# Side-chain substitutions in a minibinder against a ribosomal protein acetyltransferase

The target is [ribosomal protein bS18]-alanine N-acetyltransferase from a Mollicutes bacterium: MIREYDSRDIMYIEQIGQVISENYKFKINPFIKCYVYDLGAKIVGFVVFSVMYEQTEIIDIAVAEEEQRKSIGTKLLQAVLSECKKQNCESVTLEVRNSNKKAISFYKKLGFREISTRKSYYHDGEDALIMIKMVV

The starting design is an 82-residue minibinder: DDVKDEIFRYLFSKMIEFIDEDLTPEEFKEKMKEETKFAFKQYGLNYDEEYGLKSDDYEVTVRVRKKDGKLEAMMVIKRIYQ

The site includes a target loop bearing Phe31, a strand and turn presenting Met52 and Tyr53, a charged patch of Glu57, Glu95 and Arg118, and a loop containing Tyr121 and His123. The binder meets it with its first helix, its strands and their adjoining loops. All structures and outcomes here are computed, and none has been confirmed by experiment. Each variant alters the baseline, the best binder so far, which is initially the starting design.

Variant 1. The binder is changed by E59D+V76I. In its strands, Glu59 pairs with target Arg118 and hydrogen-bonds to Tyr121, while Val76 rests on target Ile32 and Met52. Predicted binding is enhanced, and this becomes the baseline. Asp59 keeps the same partners, Ile76 meets target Ser50, Met52 and Ile59, and binder loops gain hydrogen bonds to target His123. Either substitution could be responsible.

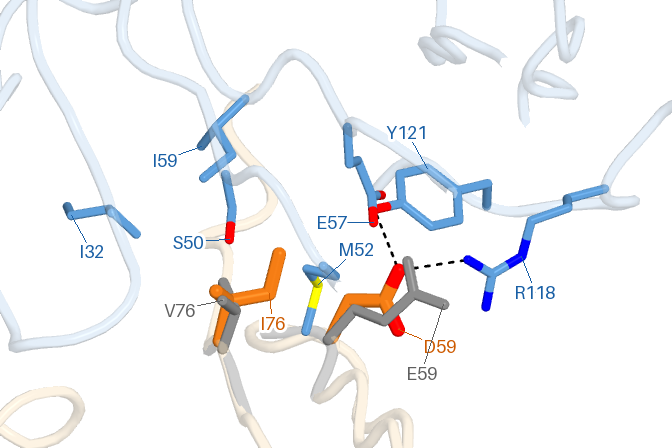
E59D+V76I near target Met52, Ile59, Arg118 and Tyr121, with old side chains gray, new ones orange and target residues blue. Each close-up shows one of several predicted models, with close polar atoms joined by dashes; a bond that most other predictions lack is treated as absent in the text.

Variant 2. Helical Phe12 lies against target Phe31, and strand residue Val64 grazes target Tyr53. With F12R+V64M in place, predicted binding is weaker than for the baseline, which stands. Met64 remains peripheral, and Arg12 only brushes target Phe31, suggesting that this ring prefers a nonpolar neighbor.

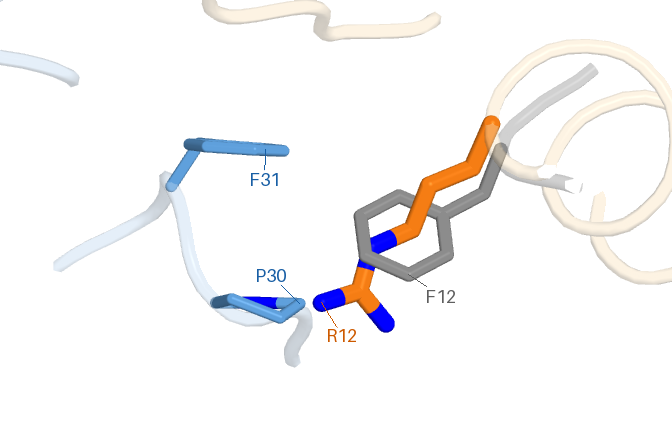
F12R beside target Pro30 and Phe31.

Variant 3. D1M+I76V replaces terminal Asp1, which has no lasting contact, and Ile76, which touches target Ser50, Met52 and Ile59. The modelled grip is about as firm as before, so the baseline stays. Met1 finds no partner, and Val76 loses only target Ser50. Isoleucine's extra carbon seems dispensable, pointing toward Asp59 as the source of the earlier gain.

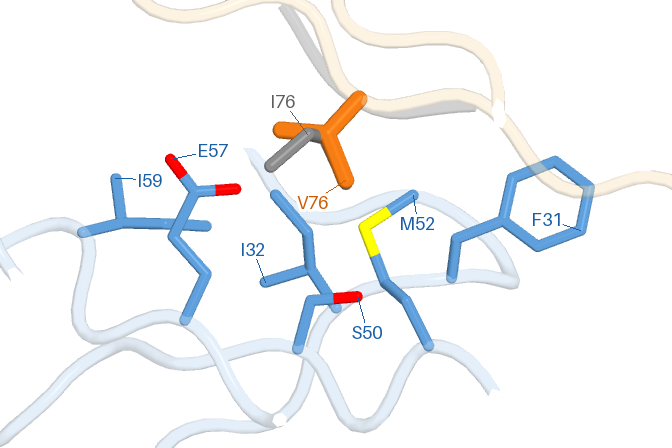
I76V among target Ser50, Met52 and Ile59.

Variant 4. M74F+I80V alters strand residue Met74, nestled among target Phe31, Met52 and Tyr53, and loop residue Ile80, against target Tyr121 and Tyr122. Together they greatly weaken predicted binding and are dropped. Both positions keep their partners, but binder Thr61 loses target Met52 and binder Arg63 loses target Tyr53. A rigid ring may crowd this cluster, or valine may be too small.

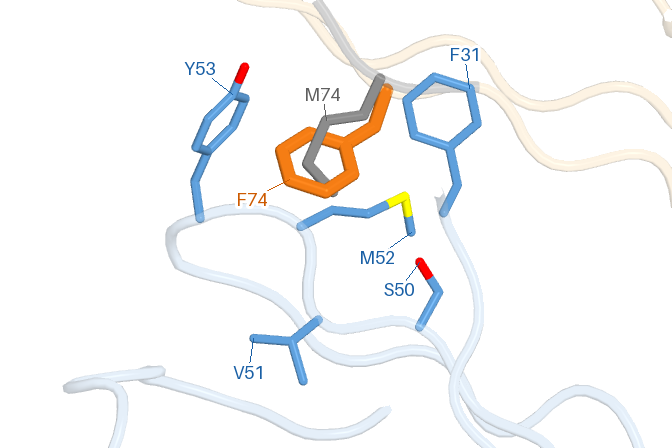
M74F among target Phe31, Met52 and Tyr53.

Variant 5. In the binder's sheet, Arg65 leans on target Tyr53, and Lys78 forms salt bridges with target Glu57 and Glu95. Were the binder to take on R65Q+K78Y, the expected result would be a large loss of binding, so the baseline remains. No reliable pose emerges. Removing the positive charge between the glutamates is a plausible cause, though Arg65 may also matter.

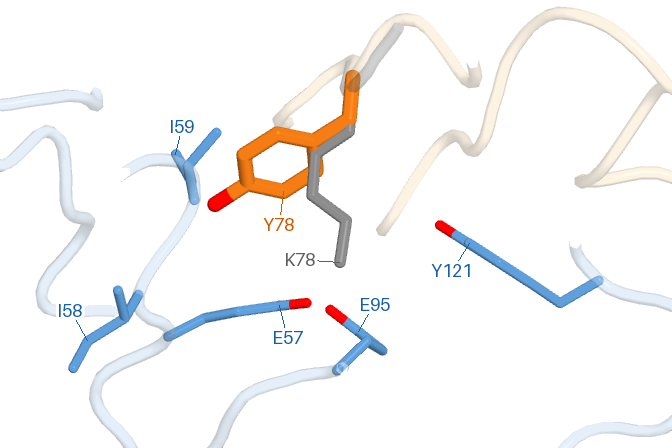
K78Y, superimposed on the baseline pose, near target Glu57, Glu95 and Tyr121.

Variant 6. The binder receives D56N+E72Y. Loop residue Asp56 and strand residue Glu72 make backbone hydrogen bonds to target His123 and Tyr53, respectively. Severe impairment is predicted, and the pair is discarded. Tyr72 retains its bond, whereas Asn56 scarcely reaches the histidine. Loosening of that loop may contribute, but the contacts hardly explain so large an effect.

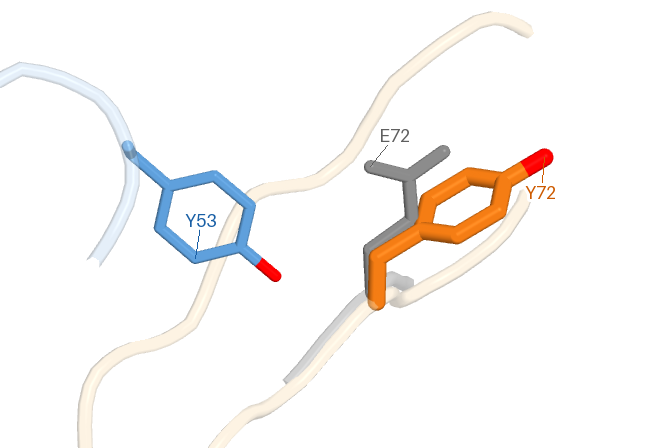
E72Y beside target Tyr53.

Variant 7. Strand residue Thr61 touches target Met52, as does Met74. With T61Y+M74I, computed binding is weaker than for the baseline, which is retained. Tyr61 leaves target Met52 to hydrogen-bond with target Glu95 and Arg118, while Ile74 keeps methionine's partners. The new polar bonds apparently fail to offset altered nonpolar packing.

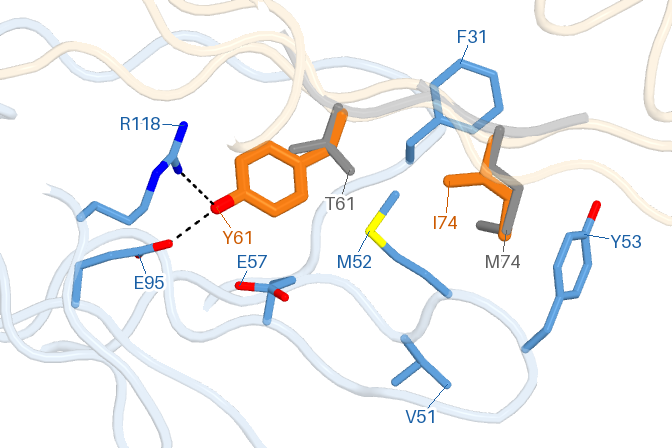
T61Y+M74I near target Phe31, Met52, Glu95 and Arg118.

Variant 8. Strand residue Arg63 lies across target Met52 and Tyr53 and hydrogen-bonds to Gln55; Ile80 sits against target Tyr121 and Tyr122. R63M+I80M yields a binder predicted to grip far less firmly, and it is set aside. Its placement is uncertain. Methionine offers neither arginine's polar tip nor isoleucine's branched shape, and either loss could count.

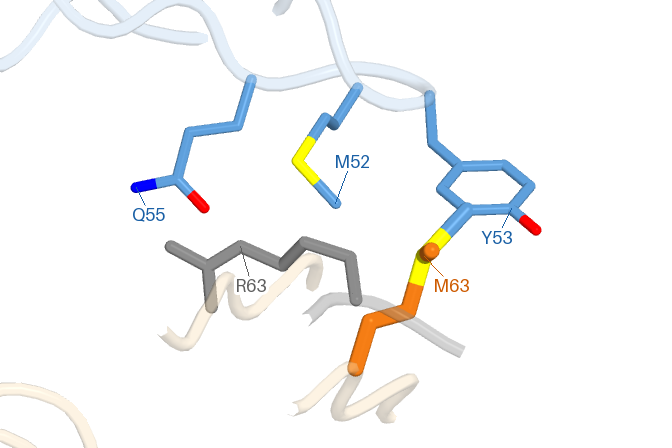
R63M near target Met52, Tyr53 and Gln55.

Variant 9. R65L+M75K replaces Arg65, on target Tyr53, and strand residue Met75, which skims target Asn29, Phe31 and Met52. The predicted effect is a sharp weakening, leaving the baseline unchanged. Again no dependable pose forms. Both variants lacking Arg65 share this result, hinting that it matters, although lysine beside nonpolar residues may also be costly.

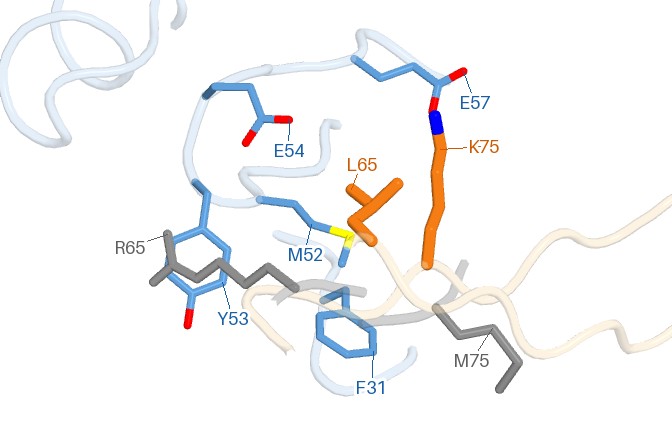
R65L+M75K near target Phe31, Met52 and Tyr53.

Variant 10. Helical Lys4 has no stable partner, and Ile76 occupies the patch around target Met52. Adopting K4R+I76P would leave predicted binding about the same, so the baseline holds. Arg4 reaches the backbone of target Lys25 and the side of Lys27, while Pro76 contacts target Phe31, Ile32, Ser50 and Met52. Position 76 seems to tolerate several compact nonpolar residues.

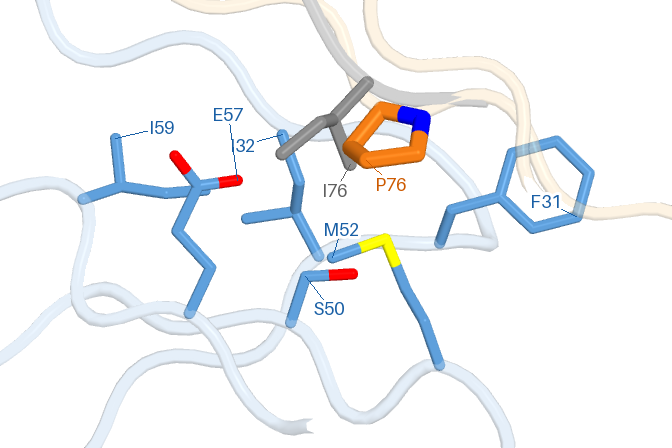
I76P among target Phe31, Ile32, Ser50 and Met52.

Variant 11. The binder is changed by D59Q+M74A, removing the aspartate paired with target Arg118 and the methionine among target Phe31, Met52 and Tyr53. Predicted binding is impaired, and neither is kept. Gln59 still bonds to target Tyr121 but forfeits the salt bridge, and binder Asp56 and Asp57 lose their bonds to target His123. Ala74 keeps its neighbors but presumably fills less space.

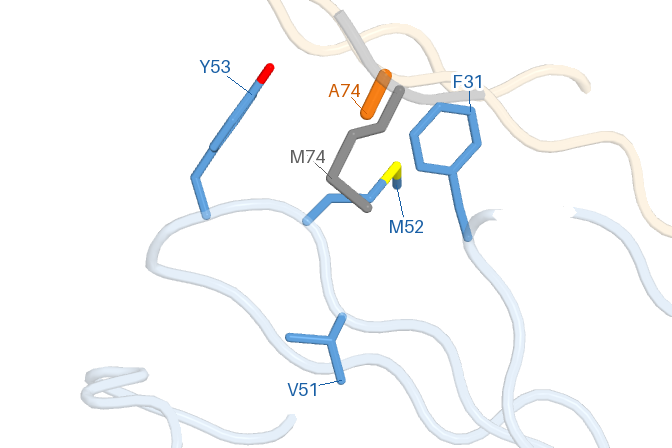
M74A among target Phe31, Met52 and Tyr53.

Variant 12. Helical Phe8 covers target Asn29, Pro30 and Phe31, a loop that Met75 lightly touches. With F8W+M75Y, modelled binding is much weaker than for the baseline, which continues. Trp8 loses target Phe31, and Tyr75 makes only glancing contact. The larger side chains may fit poorly here.

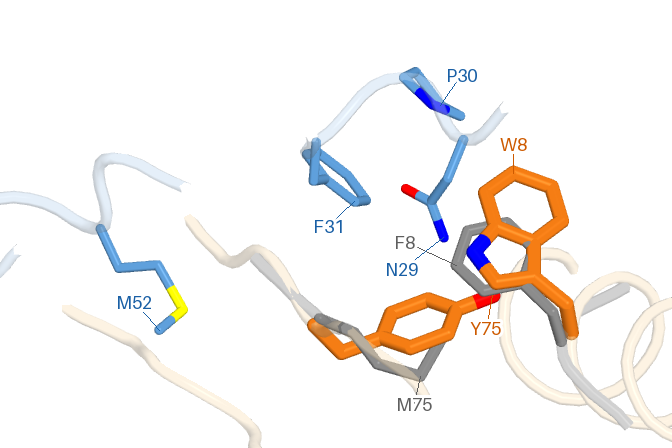
F8W+M75Y beside target Asn29, Pro30 and Phe31.

Variant 13. R63F+I80V replaces Arg63, at target Met52, Tyr53 and Gln55, and Ile80, at target Tyr121 and Tyr122. The computed grip is far looser, and the variant is dropped. Val80 keeps its contacts, while Phe63 preserves the packing but cannot hydrogen-bond to target Gln55. Each position has featured in an earlier steep decline, so their roles remain entangled.

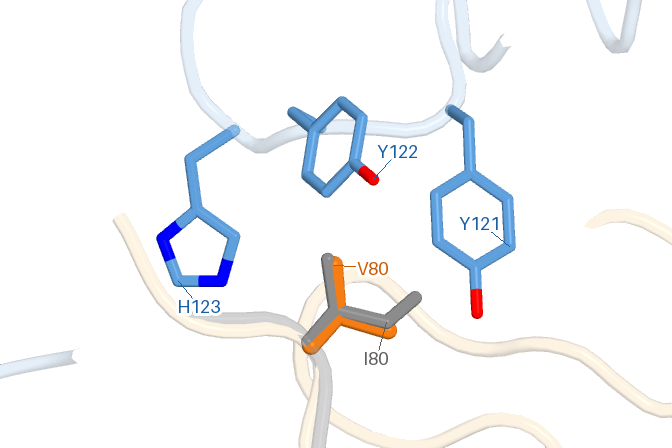
I80V beside target Tyr121, Tyr122 and His123.

Variant 14. Thr61 and Arg63 both rest on target Met52. Substituting them with T61I+R63D greatly weakens predicted binding, so the baseline persists. No trustworthy pose results. Aspartate lacks arginine's reach and may be repelled by nearby target Glu54 and Glu57, though Ile61 cannot be excluded as a cause.

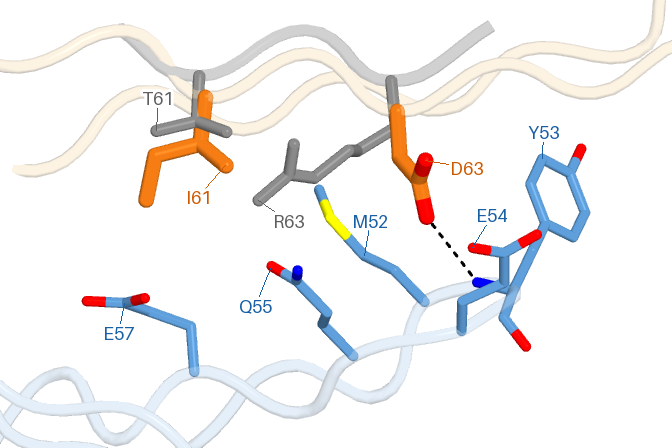
T61I+R63D near target Met52, Tyr53, Glu54 and Glu57.

Variant 15. Asp2 and Lys4, early in the first helix, make no persistent target contact. Were the binder to take on D2M+K4W, predicted binding would improve, and this becomes the baseline. Met2 remains free, but Trp4 lies against target Lys27, which also engages binder Asp1 and Asp5. The indole plausibly shelters lysine's hydrocarbon stem, although its effect is not isolated.

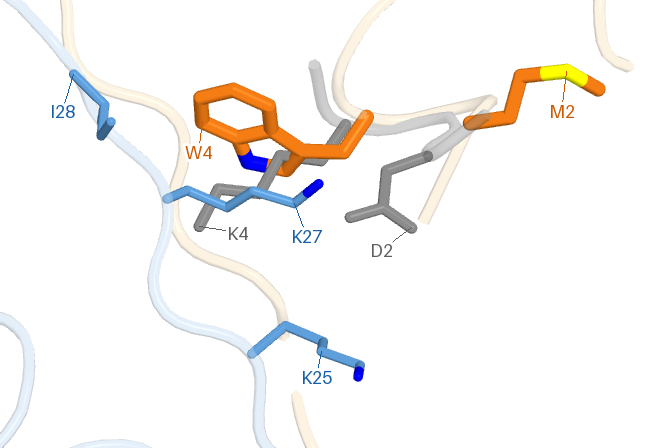
D2M+K4W near target Lys25, Lys27 and Ile28.

Variant 16. The binder receives F12L+Y81F. Phe12 touches target Phe31, and loop residue Tyr81 touches target Ile20, Ser21 and Tyr24. Enhancement is predicted, and both are carried forward. The replacements keep those partners, while binder Arg79 gains a salt bridge to target Asp60 and a bond to the backbone of target Lys25. Leucine preserves nonpolar contact, and phenylalanine may avoid burying a hydroxyl.

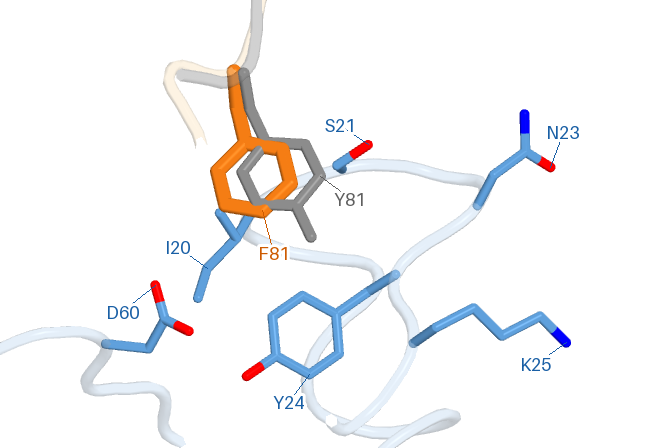
Y81F near target Ile20, Ser21 and Tyr24.

Variant 17. Loop residue Tyr51 grazes target Arg118, with which Asp59 pairs. With Y51F+D59E, predicted binding is weaker than for the baseline, which stands. Phe51 stays marginal. Glu59 retains its salt bridge but no longer packs against target Tyr121, and binder Ile80 loses its bond to target His123. As in variant 1, the shorter acid seems to fit better.

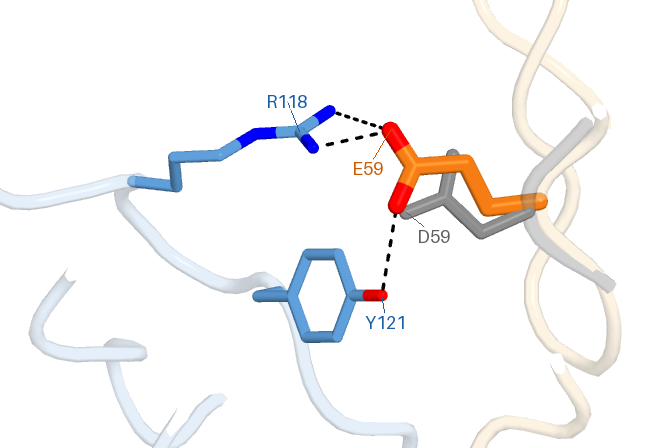
D59E beside target Arg118 and Tyr121.

The best design is variant 16, which carries D2M+K4W+F12L+E59D+V76I+Y81F and is predicted, with a confident interface, to bind far better than the start: DMVWDEIFRYLLSKMIEFIDEDLTPEEFKEKMKEETKFAFKQYGLNYDEEYGLKSDDYDVTVRVRKKDGKLEAMMIIKRIFQ

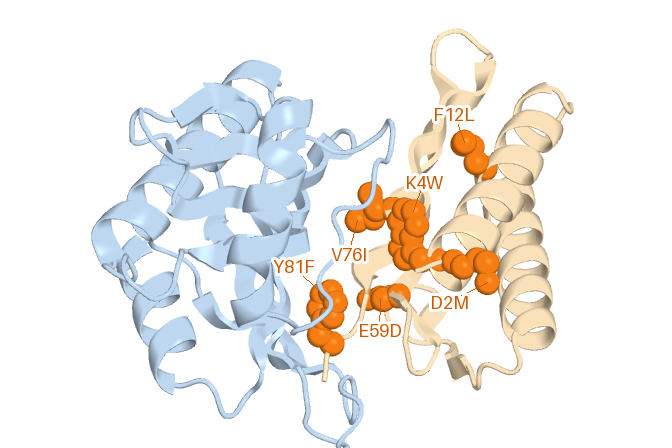
The final complex, with the target pale blue, the binder pale orange and side chains differing from the start as orange spheres.

The predictions favor a binder that covers target Phe31, Met52 and Tyr53 with well-fitted side chains: Phe8, a nonpolar residue at 12, Met74 and a compact nonpolar residue at 76, flanked by Thr61, Arg63 and Arg65. At the charged patch, they favor Lys78 between target Glu57 and Glu95, and the short acid Asp59 facing target Arg118. At the edges, they favor Trp4 on target Lys27, Phe81 near target Tyr24, and Ile80 against target Tyr121 and Tyr122, with loop hydrogen bonds to target His123 preserved.

They disfavor removing the binder's positive charges at 63, 65 or 78, placing a charge at 12, and introducing larger rings at 8, 61, 74 or 75. Because the substitutions come in pairs, each single-position preference remains an inference.